Nanobody substitutions against a DUF1643 domain-containing protein from Kurthia

The surface covered by the binder runs across several strands of this Kurthia protein, with loops and a short stretch of helix at its margins. The binder is a 125-residue nanobody, numbered sequentially along its chain, as is the target. All structures and binding outcomes here are computed predictions, and none is a measurement.

Target sequence: MARYPQNTFVDSIERDVIRIDGERHLLRYVLTLDNMESESEKTATVVHLHPMGAEQQYSDAMTNQMVRFLSKEDFQSISFVTLFPYHVPTATQLRELIVDPRLEEVMEKNRRFIHERLMNSDVFVLAWGDRPYYIPNRQFDEAFQYVMHLIQMWQKEKNVYVFRYSHAPSFTKNGQPDTPQKKVIEGILPIHT

Starting nanobody: QVQLQESGGGLVQPGGSLRLSCAASGFISSFKGVGWFRQAPGKEREFVAASKNNGRRTNYADSVKGRFTISTDNAKNTVYLQMNSLNSGDTAVYYCAASDRYMNYYSRPEEYNYWGQGTQVTVSS

Backbone model:
């Protein structure tokens, strides 16, 4: 559990609760933060794999590193979207939701939020990492390829970046945009070259 | 249904001040954001100032920073624009705007779904 950086506040959270077989599951579609020290109208959105711990009152270490970096780059609005919106505590629960065909409407809604953030961000940063073993290939490929197809379809390549890390590559060996887990962000790099 | 009505426009000398008011028929505390736009003759409507999150976030066009202040009075259901150090470039019809849904870019008019009728401000040398 961590505090948000000084002069950062939660602007909005698009979230929901669903019930599957009587069991309650949390969803987070978008987290949007405001950098009170920015004098610009610049916006950034980061696409991660699935929600981390950040919520209304408290943040987490990975979210805070990204927020600190983007705030230093003078972004006023900083949003987080994810390939999968399930805010659940275990890999087993995450897999169960990801493969459940009853949740396609949830995934469609999540895709609409990703699309909206792509159209309304000055900078769109890809940072979902390699497929973890508990997410099946088909669902992972469908999720990230949807994002890549949107970028191409709407000709947004010039707005799309990955993080640059100290002493680590921006892309995994499998060609995925890496996540800042246990890495130091030192910049962003465009994907279009 | 929300209605917005501007007042306080008029003729003013360069260097002078005016305070615009925008009365809302609903509770302004329920809006995601409120703003002011202006349109000079022969020009496109342009962003002036916005207030989001019940005043926690305010933003200004570069041309008005330091001279204009947006504020709200929830008890009076009114949005204000205090305009100081006016110059001829400030001559325009000023529009109050509000949004009851999430806003991405406070400077884009399409983010706002409620608009007033406008009030004329004329800065005459």
């Amino acid at each position: 559990m961590a505090r948000y950086p000084q002069n950062t506040f939660v602007d909005s959270i698009e979230r929901d609760v669903i019930r599957i077989d009587g069991e309650r599951h949390l969803l987070r579609y978008v987290l949007t933060l405001d950098n009170m020290e920015s004098e610009s109208e610049k916006t950034a959105t980061v696409v991660h794999l699935h929600p981390m711990g950040a919520e209304q009152q408290y943040s987490d270490a990975m979210t805070n590193q990204m927020v600190r970096f983007l705030s230093k780059e003078d972004f006023q609005s900083i949003s987080f979207v994810t390939l999968f919106p399930y805010h659940v505590p275990t890999a087993t629960q995450l897999r169960e939701l990801i493969v459940d065909p009853r949740l396609e409407e949830v995934m469609e809604k999540n895709r609409r939020f990703i699309h909206e953030r792509l159209m309304n961000s000055d900078v769109f940063v890809l940072a979902w990492g390699d497929r973890p073993y508990y997410i099946p290939n088909r669902q992972f490929d469908e999720a990230f390829q949807y994002v890549m197809h949107l970028i191409q379809m709407w000709q947004k390549e010039k707005n799309v970046y990955v993080f640059r890390y100290s002493h680590a590559p921006s892309f995994t060996k499998n060609g995925q945009p890496d996540t800042p887990q246990k890495k130091v962000i030192e910049g962003i790099l465009p994907i279009h070259t | 249904q929300v209605q917005l009505q501007e007042s306080g426009g008029g003729l003013v000398q360069p260097g002078g001040s005016l305070r615009l008011s925008c009365a809302a028929s609903g509770f302004i505390s329920s809006f995601k954001g409120v703003g002011w736009f202006r349109q000079a003759p022969g020009k496109e409507r342009e962003f002036v100032a916005a207030s989001k999150n019940n005043g926690r976030r305010t933003n200004y066009a570069d041309s008005v920073k330091g001279r204009f202040t947006i504020s709200t009075d929830n008890a009076k259901n009114t949005v204000y624009l205090q305009m100081n150090s006016l110059n001829s470039g400030d001559t325009a019809v000023y529009y109050c705007a509000a949004s009851d849904r999430y806003m991405n870019y406070y400077s884009r008019p399409e983010e706002y779904n409620y608009w007033g009728q406008g009030t004329q401000v004329t800065v005459s040398s």

Each step changes the working design, meaning the best so far, and is compared with it. Substitutions are always in the binder.

The first step is S107->Y in CDR3. The starting binder cannot be placed reliably on the target, so S107 has no known partner. Predicted affinity goes down. The variant is also unplaced, leaving no contacts to explain the result.

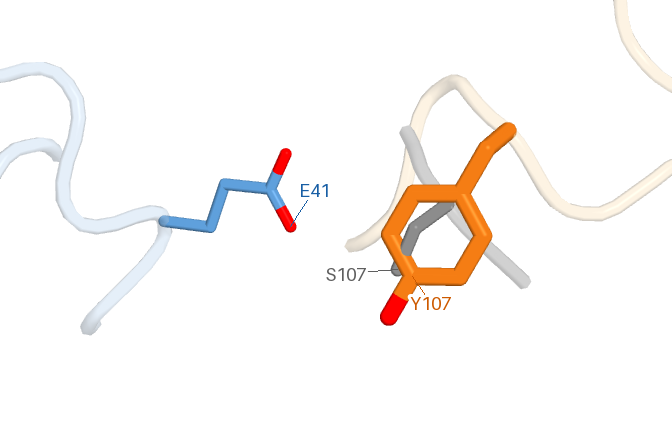
S107->Y beside target E41, with the old side chain gray, the new one orange and target residues blue. Throughout, dashed lines are the polar contacts of just the one model drawn; some don't hold up in repeat predictions, and the text doesn't count them.

The next step combines R56->F, R57->Q and N59->T in CDR2 with Y102->T in CDR3, all without established partners. Against the working design, this variant is predicted to bind more weakly. Its position stays uncertain, and the four effects cannot be separated.

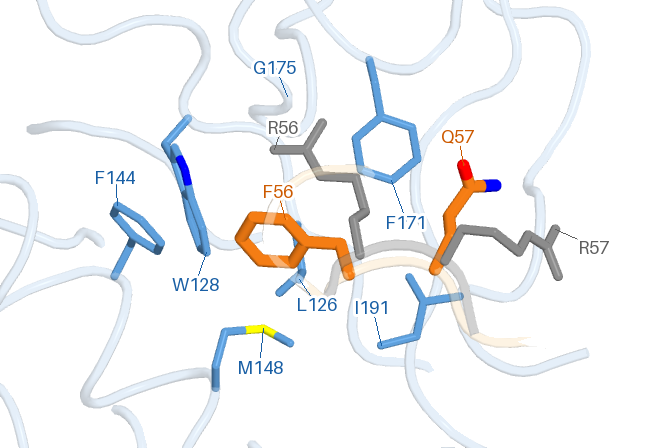
R56->F and R57->Q, with the old binder overlaid on the new pose, near target W128, F144 and F171.

R57->L is then paired with S107->Y, again at positions with no known contacts. For this binder, modelled association is disfavored. The added hydrophobic surface brings no dependable placement.

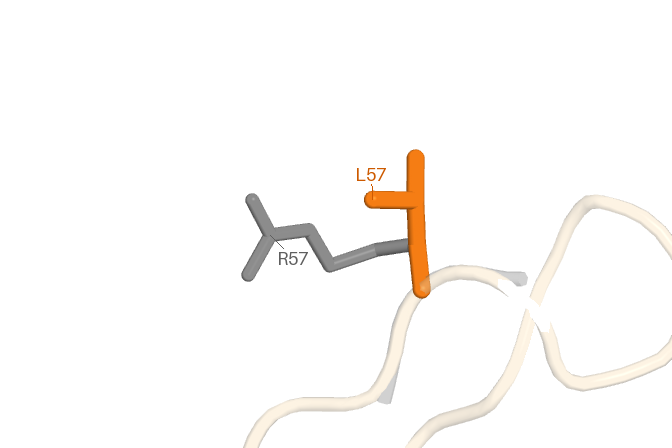
R57->L, with the old binder overlaid on the new pose and no target residue close enough to draw.

R57->G removes that same CDR2 side chain, with no other change. Computed affinity falls. The binding geometry remains unresolved, so the cause is unclear.

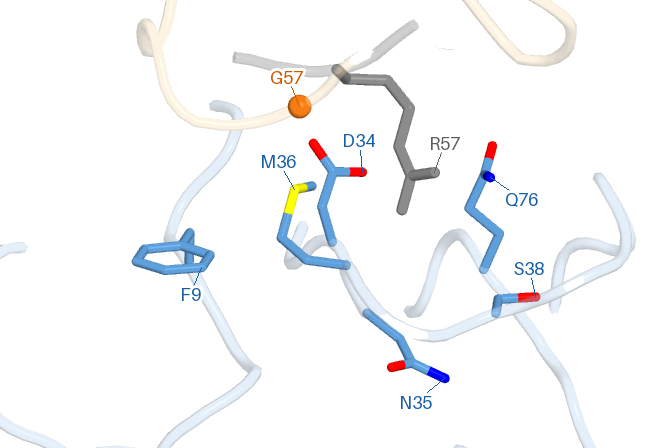
R57->G near target D34, M36 and Q76.

R57->Q offers a long, polar but uncharged side chain instead. This variant is expected to bind less tightly than the working design. It too is unplaced, though losses with both glycine and glutamine suggest that arginine's charge or reach matters.

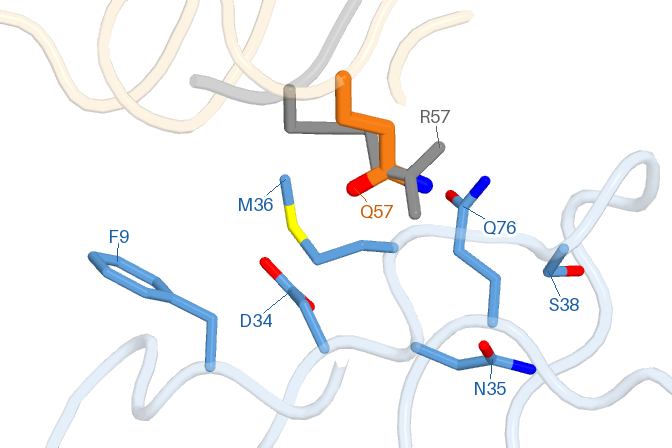
R57->Q near target D34, N35 and S38.

Y105->D puts an acid in CDR3, replacing a ring with no assigned partner. Association is predicted to be less favorable, and no trustworthy interface emerges to say why.

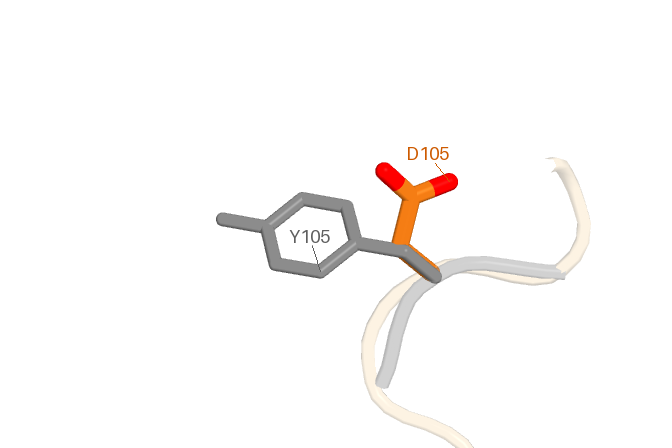
Y105->D, with the old binder overlaid on the new pose and no target residue within drawing range.

N53->I and R57->K in CDR2 come with Y105->V and R108->Y in CDR3, none of them at a known contact. Predicted affinity drops. The model still cannot settle on a placement, and the starting sequence remains the working design.

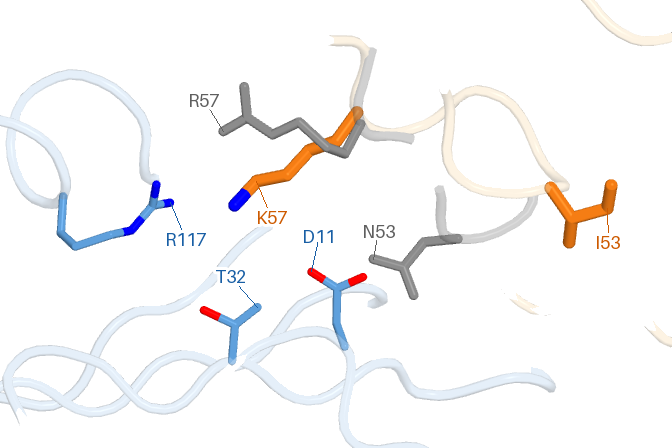
R57->K and N53->I, with the old binder overlaid on the new pose, near target D11, T32 and R117.

Y102->R replaces a CDR3 tyrosine that has no defined partner. Compared with the working design, the variant is predicted to bind more tightly, and it is kept. The binder now has a credible position. R102 forms a salt bridge with target E116 and rests against target T32, hydrogen bonding to it. The charge pair probably helps fix the loop, despite the like charge of target R117 nearby.

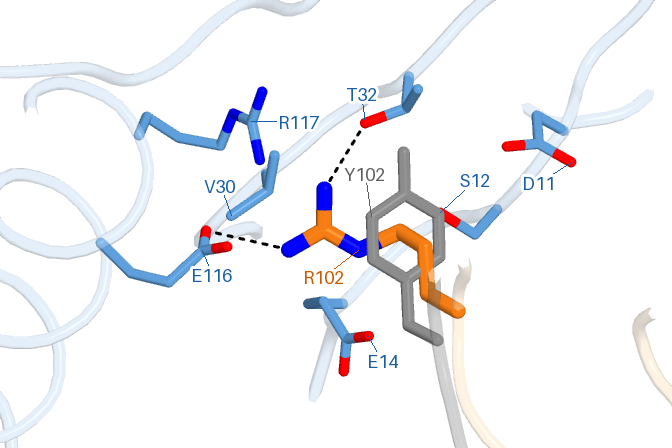
Y102->R among target D11, T32, E116 and R117.

N104->G removes a CDR3 side chain that hydrogen bonds to target E116 and R117 and lies against N120. For the binder carrying it, modelled association is disfavored. The reliable placement disappears, perhaps because glycine gives up the helix contacts and loosens the loop.

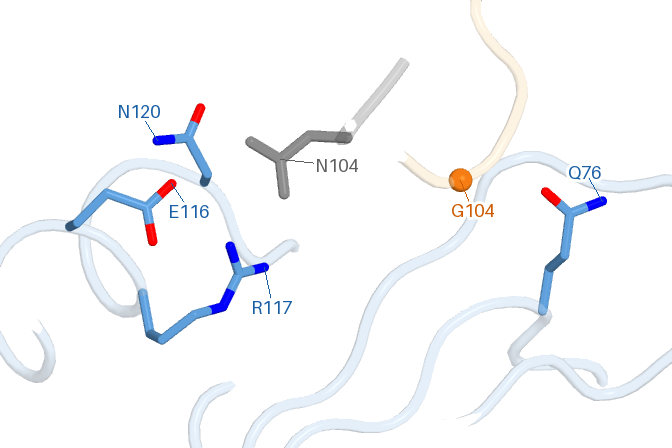
N104->G, overlaid on the earlier design's pose, near target E116, R117 and N120.

N53->H changes a CDR2 residue that only grazes target D11. Predicted affinity rises, and the histidine is carried forward. It sits against target F9 and D11 and hydrogen bonds to D34, so a larger polar ring seems to fill this space better. Elsewhere, binder R57 gains a hydrogen bond to the target's M36 backbone, and binder Y105 packs against and hydrogen bonds to T43. Binder R56 loses its contact with M36, and R102 its hydrogen bond to T32.

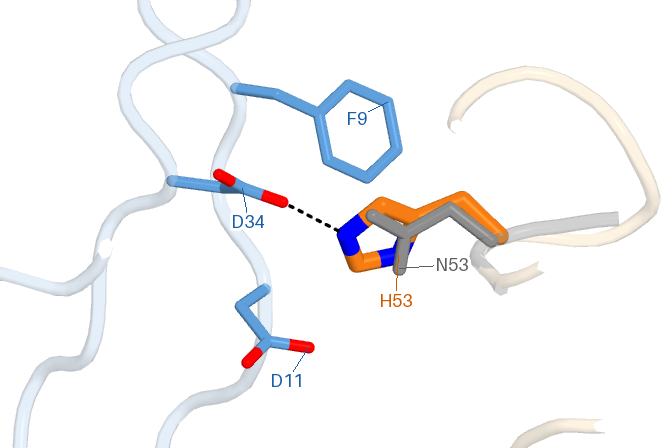
N53->H beside target F9, D11 and D34.

R56->K, Y105->F, Y106->L and S107->K are made together. Binder R56 leans on target F9, while Y105 lies against E41 and T43 and hydrogen bonds to T43 and D122. Binder Y106 and S107 both hydrogen bond to E41 through their backbones, with further contact from their side chains. The variant is predicted to bind far more weakly than the working design. It can no longer be placed with confidence. Losing the hydroxyls at 105 and 107 is a plausible cause, but no substitution is isolated.

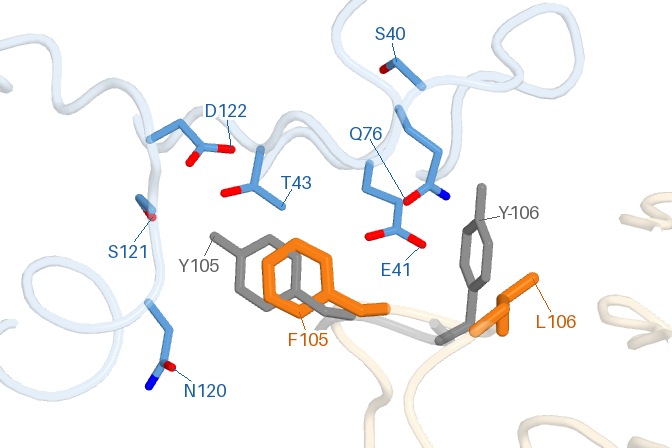
Y105->F and Y106->L near target E41, T43 and D122.

N104->D adds a charge where the asparagine now hydrogen bonds to target R117 and touches N120. Predicted association is about on par with the working design, which stays unchanged. D104 makes a salt bridge with R117, but the N120 contact goes, as does the hydrogen bond from binder Y105 to target D122. These changes may roughly cancel.

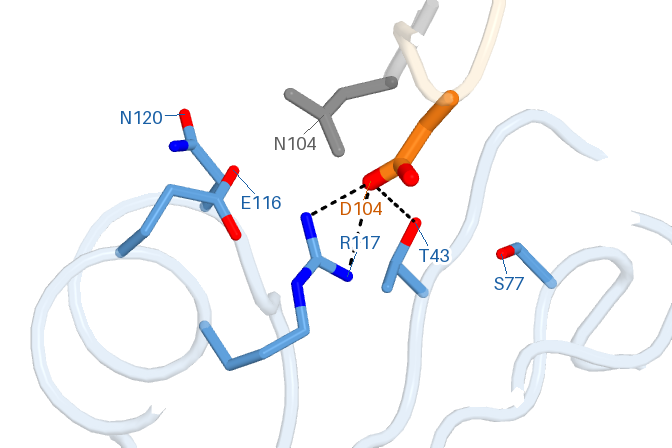
N104->D near target E116, R117 and N120.

K32->R in CDR1 is combined with N104->D, Y105->R and Y106->H. Binder K32 has no consistent partner, N104 meets target R117 and N120, Y105 meets E41, T43 and D122, and Y106 meets E41. Computed affinity goes up, and all four are kept. Binder R32 forms a salt bridge with target D11 and hydrogen bonds to its backbone. R105 pairs with D122 while lying against E41, and H106 preserves the tyrosine's contacts. D104 pairs with R117 and touches T43, though it sits close to the like-charged E116. Since N104->D alone made little difference, the new arginine salt bridges are a likely source of the gain, but the credit belongs to the set.

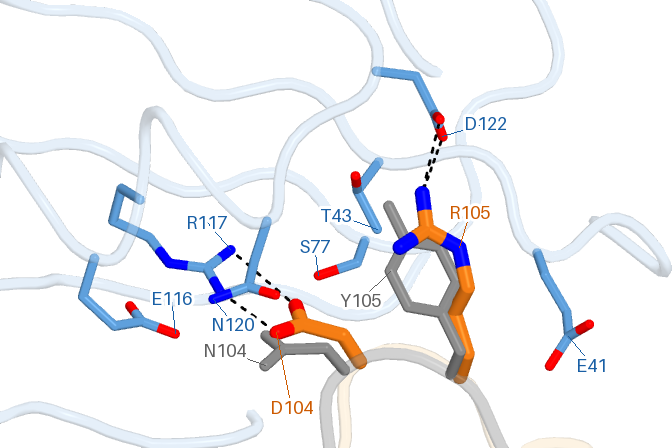
Y105->R and N104->D near target E41, R117 and D122.

The following step makes R32->H, R102->Y, D104->V and H106->R. Both outgoing arginines now form salt bridges with target D11, while D104 pairs with R117 and H106 holds E41. Set against the working design, the variant is expected to bind more weakly. Y102 lies against target T43, S77, R117 and N120 and hydrogen bonds to S77, and V104 touches E41 and T43. However, H32 finds no steady partner, R106 only brushes E41 and Q76, and binder H53 loses contacts with F9, D34 and M36. The new packing apparently cannot make up for the lost charge pairs and CDR2 contacts.

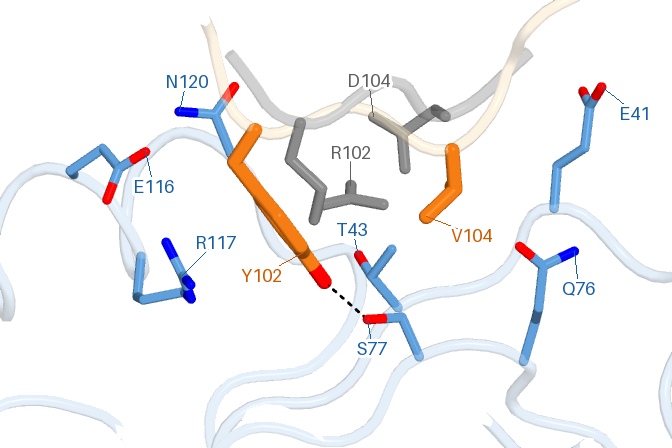
R102->Y and D104->V, with the old binder overlaid on the new pose, near target T43, S77 and R117.

N54->G in CDR2 accompanies R105->K. Binder N54 has no lasting contact, and R105 lies against target E41 and pairs with D122. For the binder carrying both, predicted association is favored, and it becomes the working design. K105 keeps both interactions and adds a hydrogen bond to the E41 backbone, while G54 has no steady partner. Either the added bond or a freer CDR2 turn could account for the gain.

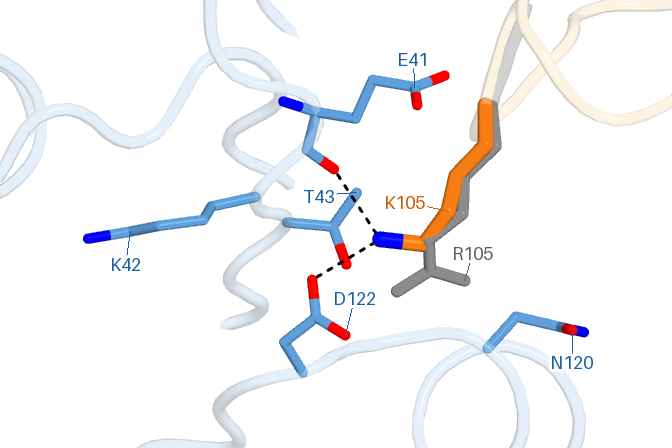
R105->K near target E41, T43 and D122.

N59->R and H106->Y replace a CDR2 residue that skims target E39 and a CDR3 residue that packs against E41 and bonds to it through the backbone. Predicted affinity declines. R59 hydrogen bonds to target Q76 and the backbones of S38 and S40 and rests on E41, and binder D104 gains a backbone hydrogen bond to Q76. But Y106 keeps only the backbone bond, binder R57 loses its packing against D34 and Q76, and framework K65 loses its salt bridge with E39. The new contacts may be displacing more useful ones.

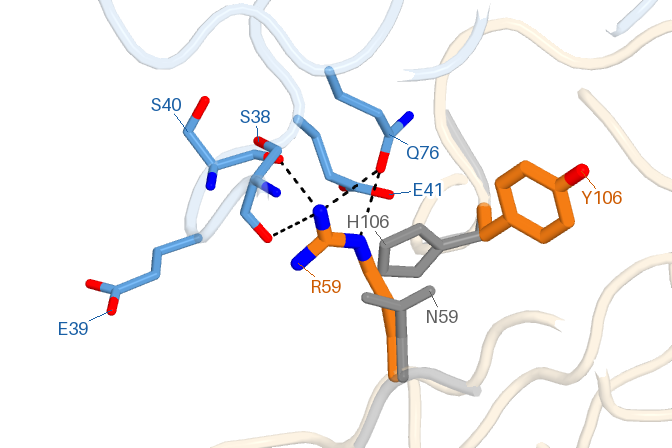
N59->R and H106->Y near target S38, E39, E41 and Q76.

The best design overall carries K32->R, N53->H, N54->G, Y102->R, N104->D, Y105->K and Y106->H. It is predicted to bind far better than the start, with moderate confidence in the modelled interface.

Final nanobody: QVQLQESGGGLVQPGGSLRLSCAASGFISSFRGVGWFRQAPGKEREFVAASKHGGRRTNYADSVKGRFTISTDNAKNTVYLQMNSLNSGDTAVYYCAASDRRMDKHSRPEEYNYWGQGTQVTVSS

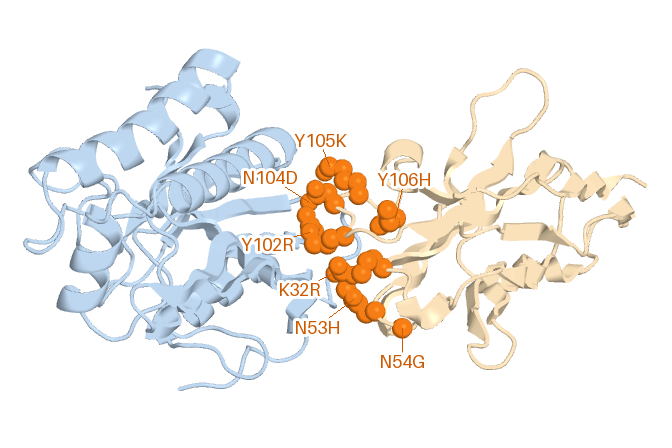
The final complex, with the target pale blue, the binder pale orange and side chains that differ from the start shown as orange spheres.

The predictions favor a binder that meets this target's acids with well-placed positive side chains. Arginines at binder positions 32 and 102 pair with target D11, K52 and R57 with D34, K65 with E39, and K105 with D122. Binder R57 also hydrogen bonds to the target backbone at N35, M36 and S38. The ring of binder H53 covers F9 and M36 and bonds to D34, with R56 also resting on F9. Position 104 suits a small polar partner for target R117, either asparagine or aspartate, and binder H106 and S107 hold E41, both using their backbones.

The predictions argue against glycine at 104, replacing R57, and combinations that trade these salt bridges and hydrogen bonds for hydrophobic packing. Extra positive charge is no general remedy, since the variants with lysine at 107 or arginine at 59 or 106 are all predicted to bind more weakly, though each carries other substitutions too.